# Side-chain edits in a minibinder against Asp f 15

A surface that mixes polar and nonpolar groups asks two things of a binder: to cover the greasy side chains, and to replace the hydrogen bonds that polar groups lose when water is displaced. The site considered here, on the allergen Asp f 15 from Eurotiales fungi, posed both problems, largely across loops.

Target sequence: MKLNPLHTTSSLLALLLSFSPSATTLAAAAAAAGNTTATTLATFDTAYDDASLSLSTVTCSNGENGLVTKGYNTIGDLPTKNVGGSLTIKGWNDPNCGACYSLSYKNETVYVLAIDVAISQFNVAQKVLDQLTHGHAQEFGSVEVEYEKVDGEKCGL

Starting minibinder, 91 residues: QNERLVRVIHEKPEELVEDLKAAEIPPDELKHIEALVKALAANPKPKSVVEMKAAAIKLFEEGGEGLPKGKSPEQLVDEFFVKIQQELAAQ

Predicted structure:
Amino acid sequence: MKLNPLHTTSSLLALLLSFSPSATTLAAAAAAAGNTTATTLATFDTAYDDASLSLSTVTCSNGENGLVTKGYNTIGDLPTKNVGGSLTIKGWNDPNCGACYSLSYKNETVYVLAIDVAISQFNVAQKVLDQLTHGHAQEFGSVEVEYEKVDGEKCGL
Amino acid sequence: QNERLVRVIHEKPEELVEDLKAAEIPPDELKHIEALVKALAANPKPKSVVEMKAAAIKLFEEGGEGLPKGKSPEQLVDEFFVKIQQELAAQ
């Protein structure tokens, strides 16, 4: 396990800094720097396909920017079923909670409402990846997508 | 990433707890996180990080005791899981 402080000092230091509000804030600022056409991986998690999933259990839960705070209680209460975790969300109460992203794979584009954190990638409902891959989400496991933050109206907001 | 986090908590909870004790974490947060790890490891293994976070929130709500100063269960659980996910992704 790389969290052992006696054997991996860099891993321990990262853990300690991550509990600091200042370190978390600094890391969030770096993610937006990029090219005009950004790409990353998109994986899926079938938990997001469950309309009864409580939003109290995702990153964008309570707090000023949370979806529970805005009056949504389950995924089924959201204006779209196309939801997932986004690399642009760095942790609890992130300003990008509830942001809308276009994800494109080949000639398919899906608009995804960001409700959760995902480290360095997107992690979406299987239905989203199936739409992007014409039903091959499980076979592919992940695909490289182009993504862009778009107006919330694209996600039904 | 998600499969590794679920595995670490369920297969090696004692190592994770020892690493947490050696870290410079506020004592009140550390106590709650240690209790959370032990409780998660003792329950059936969830299929995903999303399900594990749901179980963690429920455990805090059912516990009924005080939380770390200024943090809700949602915030504490999310910060813990993000930290471990970041660590695993850096490997």
């Amino acid at each position: 396990m790389k969290l052992n402080p006696l054997h991996t000092t860099s891993s321990l230091l990262a853990l300690l800094l991550s509990f600091s509000p200042s370190a978390t804030t600094l890391a969030a600022a770096a993610a937006a720097a990029g090219n005009t056409t950004a790409t990353t991986l998109a994986t899926f998690d079938t938990a997001y396909d469950d309309a009864s999933l409580s939003l109290s259990t995702v990153t964008c839960s309570n707090g000023e920017n949370g979806l529970v705070t805005k009056g949504y209680n389950t995924i089924g209460d959201l204006p779209t079923k196309n939801v997932g975790g986004s690399l642009t969300i760095k942790g609890w109460n992130d300003p990008n909670c509830g942001a809308c992203y276009s994800l494109s794979y080949k000639n398919e584009t899906v608009y995804v409402l960001a409700i959760d954190v995902a480290i360095s990638q997107f992690n979406v409902a299987q239905k989203v990846l199936d739409q992007l891959t014409h039903g091959h989400a499980q076979e592919f496991g992940s695909v490289e997508v182009e993504y862009e933050k778009v107006d919330g109206e694209k996600c039904g907001l | 990433q998600n499969e590794r986090l679920v595995r670490v908590i369920h297969e090696k909870p004692e190592e994770l707890v020892e690493d947490l004790k050696a870290a410079e974490i506020p004592p009140d947060e550390l106590k709650h996180i240690e209790a959370l790890v032990k409780a998660l490891a003792a329950n059936p293994k969830p299929k995903s990080v999303v399900e594990m976070k749901a179980a963690a929130i429920k455990l805090f709500e059912e516990g009924g005791e005080g939380l770390p100063k200024g943090k809700s269960p949602e915030q504490l659980v999310d910060e813990f899981f993000v930290k471990i996910q970041q660590e695993l992704a850096a490997q």

The binder initially met the site mainly through helices 4 and 5. Each candidate was made from the working design, the best one so far, and compared with it. All structures and binding outcomes were computed predictions, with no experiment behind them.

## D78H/Q86A

Both edits lay in binder helix 5. D78 had hydrogen-bonded to target T59 and the W92 backbone, but sat near the like charge of target D116; Q86 had rested against target I119. The pair was strongly favored by the calculation and became the working design.

In a shifted pose, H78 hydrogen-bonded to target S61 and the backbone of S56 and V58, and lay against T57, V58, T59 and W92. A86 only grazed I119, and binder E74 lost its bond to target N62. Relief of charge repulsion and a better polar fit were plausible reasons, although neither edit was tested alone.

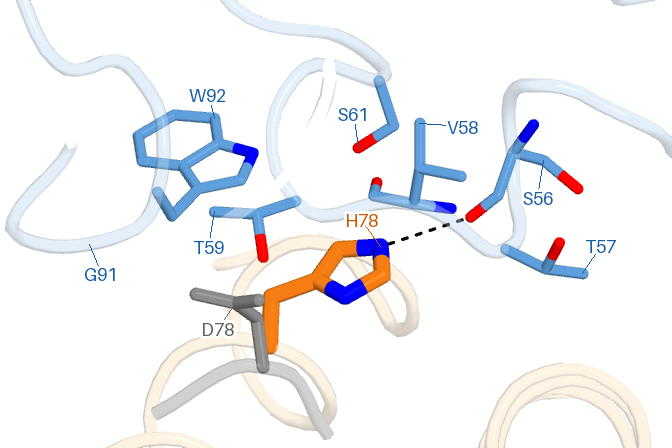
D78H, with the old side chain in gray, the new one in orange, and target residues including S56, V58, T59, S61 and W92 in blue. Each close-up shows one of several predicted models, with close polar atoms joined by dashes; the description keeps to bonds found in a majority of the models.

## Q85F

Binder Q85, which lay against target I119 from helix 5, became phenylalanine. Predicted affinity was lower, and the edit was dropped. The ring still met I119 but found no additional partner, so its rigid bulk may have suited this spot less well than a flexible chain.

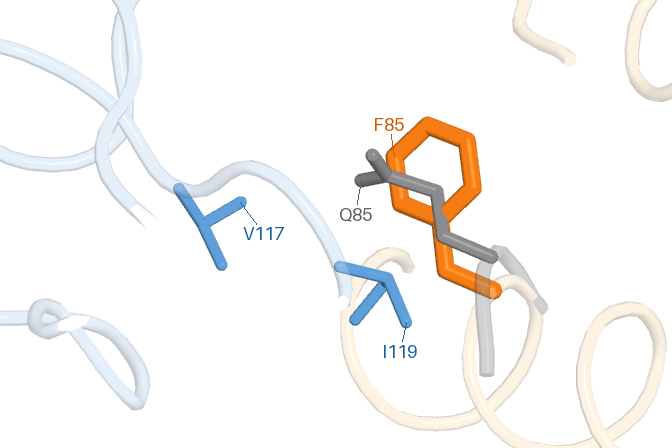
Q85F beside target V117 and I119.

## Q1L/E74Q

This candidate changed the binder's N-terminal Q1, which contacted target Q121, and E74 in helix 5, which skimmed target S56, S61 and N62. By the model, it was much less likely to bind.

L1 made only marginal contact with target I119. Q74 hydrogen-bonded to S61 and the N62 backbone, and binder V82 gained contact with target G91. These gains did not explain the result; losing the terminal glutamine or the charge at 74 could have mattered.

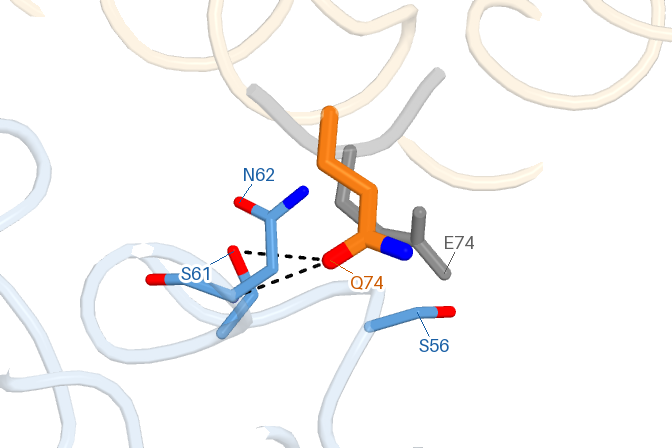
E74Q near target S56, S61 and N62, with the old binder laid onto the new pose.

## Q1E/E79L

Binder Q1, next to target Q121, became glutamate, while E79 in helix 5, in light contact with target W92, became leucine. The calculation strongly disfavored the combination. It produced no reliable placement of the binder, so there were no new contacts to interpret, and neither edit could be singled out.

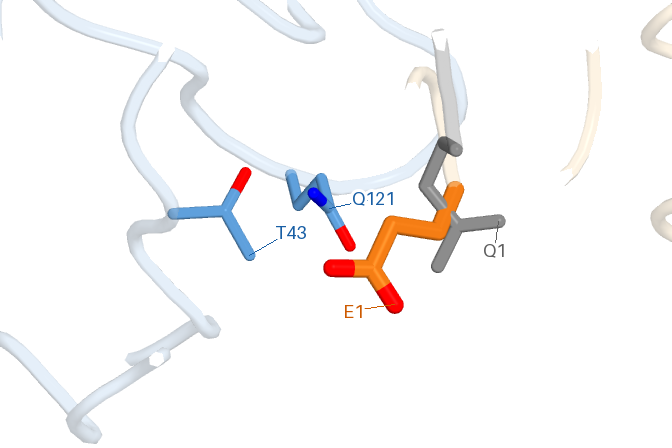
Q1E with target T43 and Q121.

## N2L

N2, in binder helix 1, had hydrogen-bonded to target D45 and was replaced by leucine. The candidate was predicted to bind worse.

L2 kept no stable target contact, and the pose moved: binder E74 regained its bond to target N62 and V82 reached target G91, while Q85 left target I119. Leucine resembles asparagine in size but has no polar side-chain group, which made the lost D45 bond a likely cause.

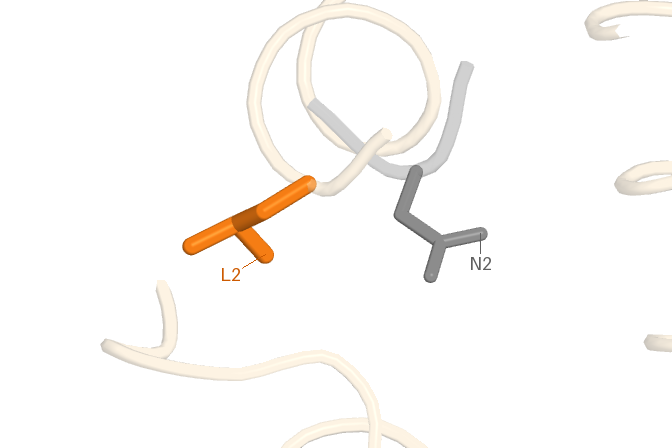
N2L, with the old binder laid onto the new pose and no target residue close enough to draw.

## E74D/Q75D

Neighbors in binder helix 5 both became aspartate: E74, at the fringe of target S56, S61 and N62, and Q75, which leaned on target W92. Predicted affinity was far lower, and no dependable pose emerged. Aspartate's short reach, its modest helix propensity or the added negative charge might have contributed.

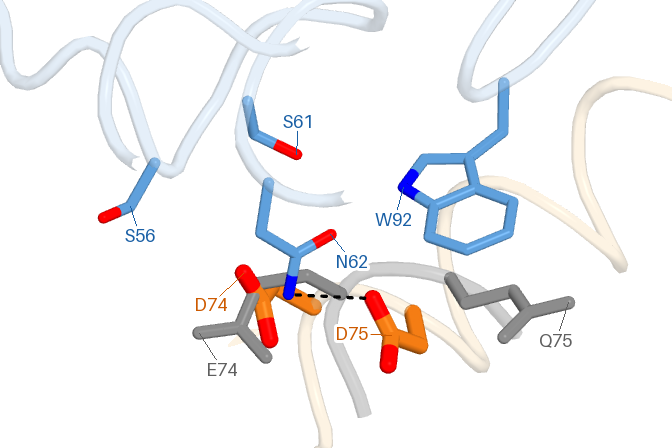
E74D/Q75D with target S56, S61, N62 and W92.

## Q85M

Methionine replaced binder Q85, the helix 5 residue adjoining target I119. The edit was predicted to be helpful, and the working design became D78H/Q85M/Q86A.

M85 contacted target V117 as well as I119. Methionine is unbranched and flexible like glutamine, but nonpolar, so it could probably adapt to these aliphatic side chains in a way that phenylalanine could not.

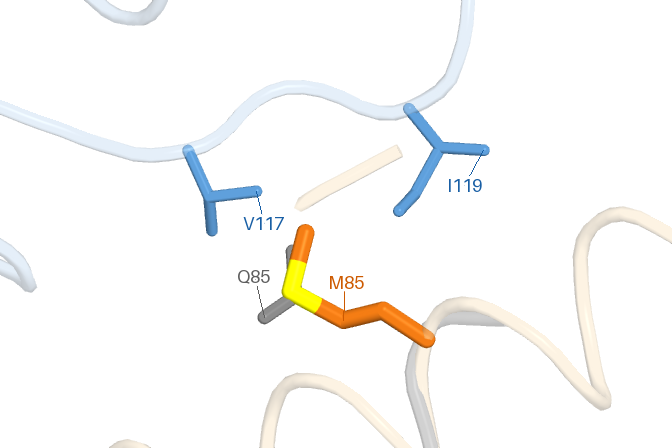
Q85M beside target V117 and I119.

## I33L

I33, in binder helix 3, had no persistent contact with the target and was exchanged for its isomer, leucine. The calculation disfavored the change. L33 made no stable contact either, but binder A89 lost its contact with target I119. Local contacts offered no explanation, though altered packing within the binder might have spread to the interface.

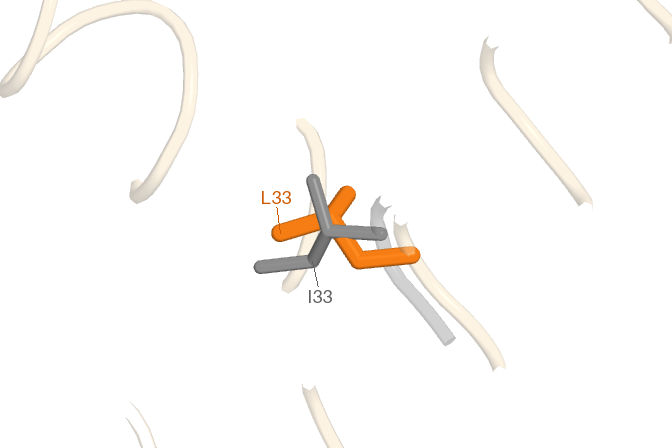
I33L, with no target residue near enough to be shown.

## E74P/Q75V

In helix 5, binder E74 had brushed target S56, S61, N62 and W92, and Q75 had lain against W92. With proline and valine in their places, the candidate was far less likely to bind, by the model.

The binder could not be placed with confidence. Proline lacks a backbone amide hydrogen and β-branched valine is a poor helix former, so the helix may have been disturbed.

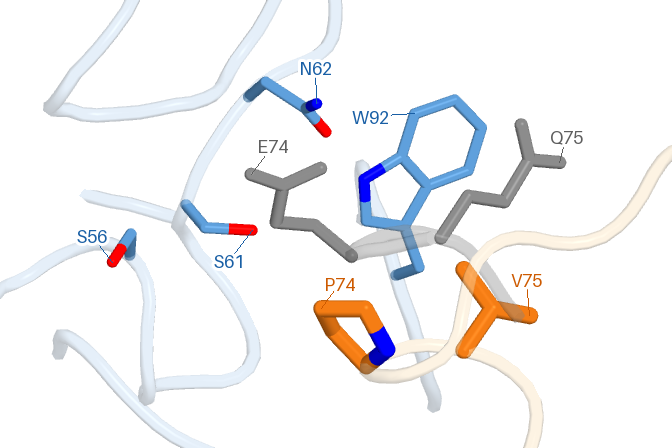
E74P/Q75V with target S56, S61, N62 and W92.

## I57V/H78N

I57 in binder helix 4, which grazed target S56, became valine. Binder H78, hydrogen-bonded to target S56, V58 and S61 and nestled against W92, became asparagine. The candidate was predicted to bind much worse.

V57 had no lasting target contact. N78 bonded to target T59 and the backbone of V58 and T59, but no longer reached S56, T57, S61 or W92. Binder V50 gained target A47, while A89 lost target I119. The smaller amide may have filled the site poorly, although I57V could have shared responsibility.

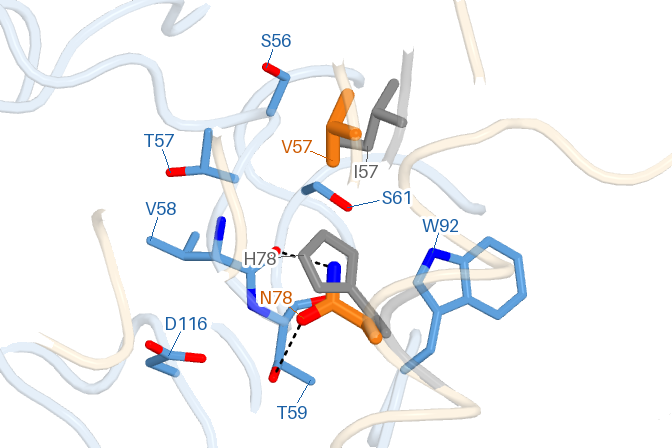
I57V/H78N among target S56, T57, V58, T59, S61, W92 and D116.

## H78F/A86S

Phenylalanine replaced binder H78, with its bonds to target S56, V58 and S61, and serine replaced A86, at the edge of target I119. Together the edits were predicted to be very harmful.

F78 retained contact with target T57, V58, T59 and W92 but made no hydrogen bonds, and binder S72 lost its bond to target N62. S86 remained marginal. This suggested that a ring without polar atoms was insufficient at 78, though the edits were not separated.

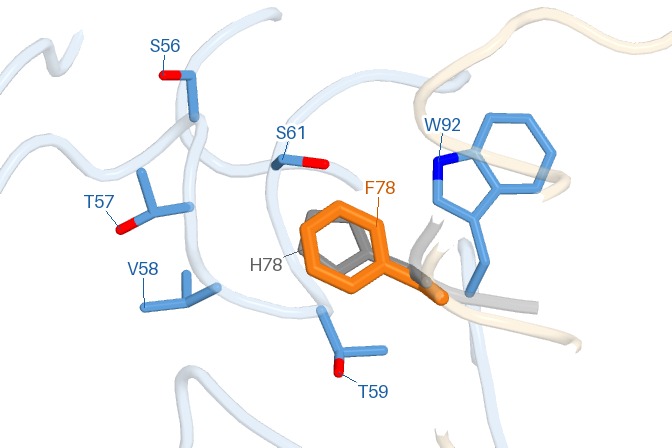
H78F among target S56, T57, V58, T59, S61 and W92.

## R4K

R4, in binder helix 1, had no regular partner on the target and became lysine. Predicted affinity was essentially unchanged, and the working design kept arginine. K4 also lacked a partner, as might be expected of a charge-preserving exchange outside the contact surface.

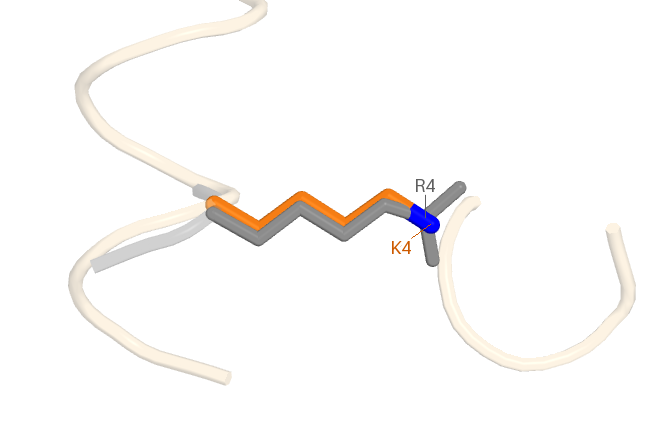
R4K, with no target residue within drawing range.

## V82T

Binder V82, which met target V117 from helix 5, became the similarly shaped threonine. The edit was predicted to be harmless, but offered no gain and was not kept. T82 lightly touched target T59, K90, G91 and V117. These partly polar surroundings probably tolerated a hydroxyl in place of a methyl group.

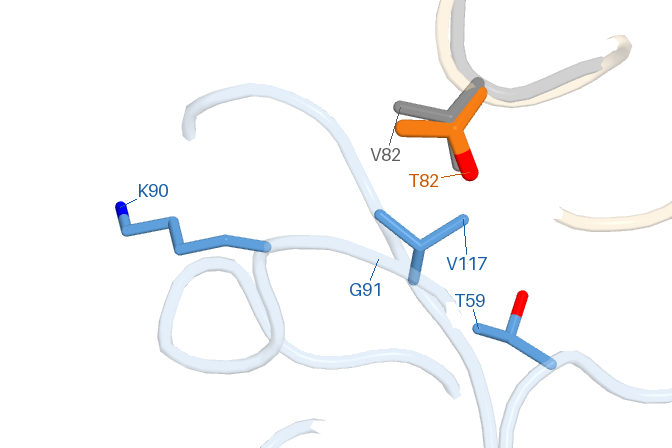
V82T near target T59, K90, G91 and V117.

## Q75F

Binder Q75, lying against target W92 from helix 5, was changed to phenylalanine. The candidate was strongly disfavored by the calculation.

F75 still contacted W92, and binder E74 and E79 gained hydrogen bonds to target N62 and the W92 backbone, respectively. Binder H78, however, lost its bond to target S61. Accommodating the larger ring may have disturbed the histidine's fit, at a cost that the new bonds did not repay.

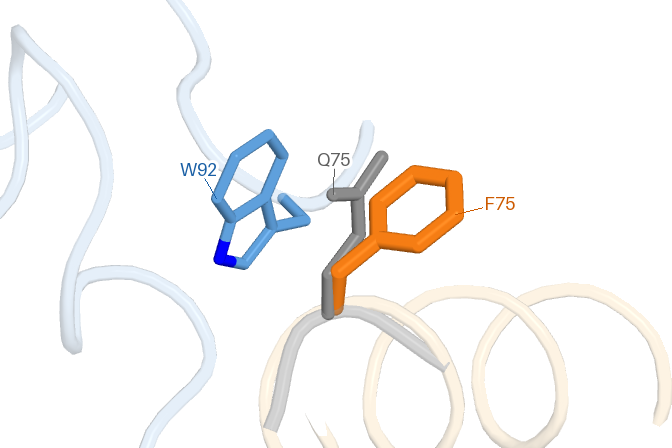
Q75F beside target W92.

## H78R

Arginine replaced binder H78, which had sat against target T57, V58, T59 and W92 while bonding to S56, V58 and S61. This single edit made predicted affinity far lower and left no trustworthy pose. Although a positive charge might seem suited to the nearby target D116, arginine was probably too long to reproduce histidine's compact arrangement.

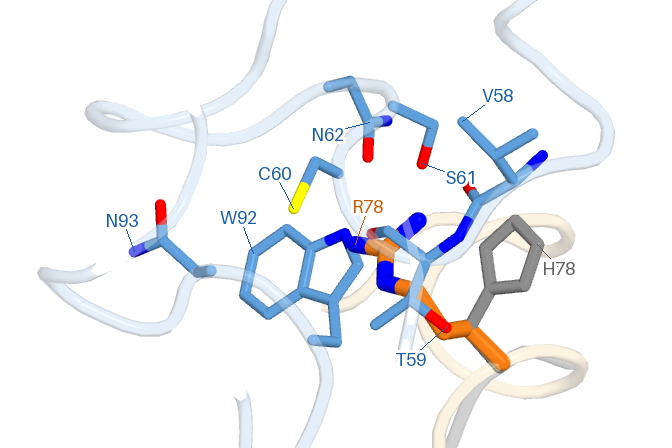
H78R laid onto the earlier design's pose, with target residues including V58, T59, S61, N62 and W92.

## I57F

I57 in binder helix 4, only just in reach of target S56, was enlarged to phenylalanine. The candidate was predicted to bind far worse. F57 pressed against target S56 and T57, and binder V82 gained target G91. The added contacts did not account for the decline, although the ring might have crowded the target segment that binder H78 also engaged.

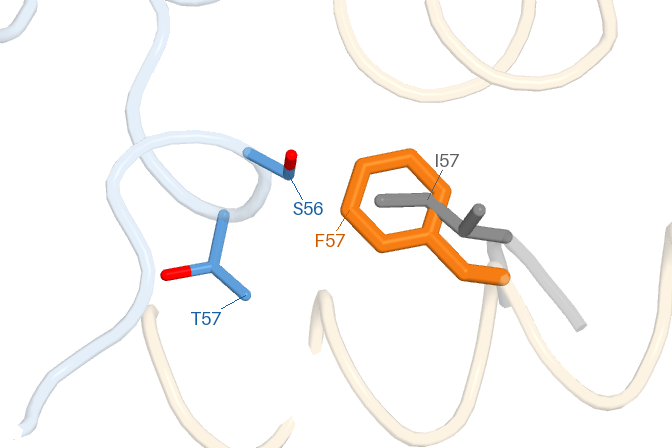
I57F beside target S56 and T57.

## N2M

Binder N2, the helix 1 hydrogen-bond partner of target D45, became methionine. By the model, this candidate was less likely to bind. M2 made only glancing contact with target D45, Y48 and N123. As with leucine, the likely cost was removing a hydrogen-bond donor from beside a carboxylate.

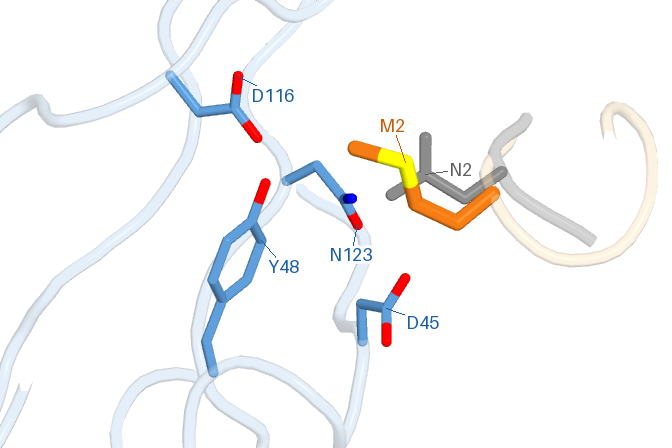
N2M near target D45, Y48, D116 and N123.

## D78H/Q85M/Q86A and the preferences of the site

The best design overall carried D78H/Q85M/Q86A. It was predicted to bind far better than the starting design, and its interface was modelled with confidence.

Final sequence: QNERLVRVIHEKPEELVEDLKAAEIPPDELKHIEALVKALAANPKPKSVVEMKAAAIKLFEEGGEGLPKGKSPEQLVHEFFVKIMAELAAQ

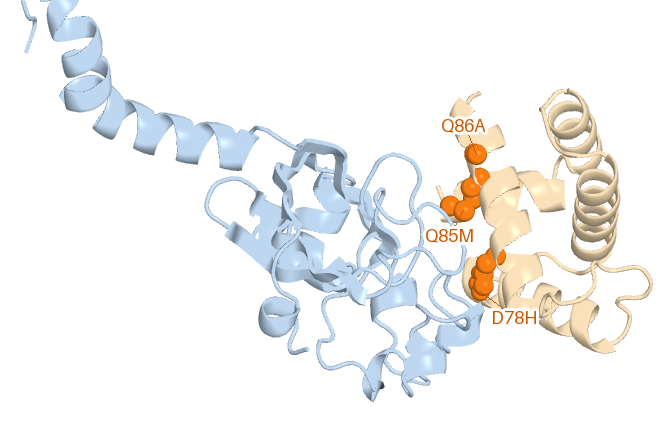
The whole final complex, with the target in pale blue, the binder in pale orange and the side chains that differ from the start as orange spheres.

The predictions favored an interface centered on binder helix 5. At position 78 they preferred histidine, whose compact polar ring lay against target W92 while hydrogen-bonding to S61 and the backbone of S56 and V58. At 85 they preferred flexible, nonpolar methionine, which joined V82 and A89 in covering target V117 and I119. Position 82 also accepted threonine.

Around this core, the calculation favored asparagine at 2, bonded to target D45, and glutamine at 75, against W92. The final model also placed binder Q1 on target I119, V50 on L53 and T57, K53 in a salt bridge with D116, and S72 in a hydrogen bond with N62, although the last three were never edited.

The predictions argued against phenylalanine at 57, 75 or 85, nonpolar residues at 2, arginine at 78 and leucine at 33. Paired edits involving positions 1 or 74, or placing asparagine or phenylalanine at 78, were also disfavored, without isolating a cause. Overall, they favored matching polar groups to polar partners and a flexible nonpolar chain to the aliphatic patch over simply adding contact.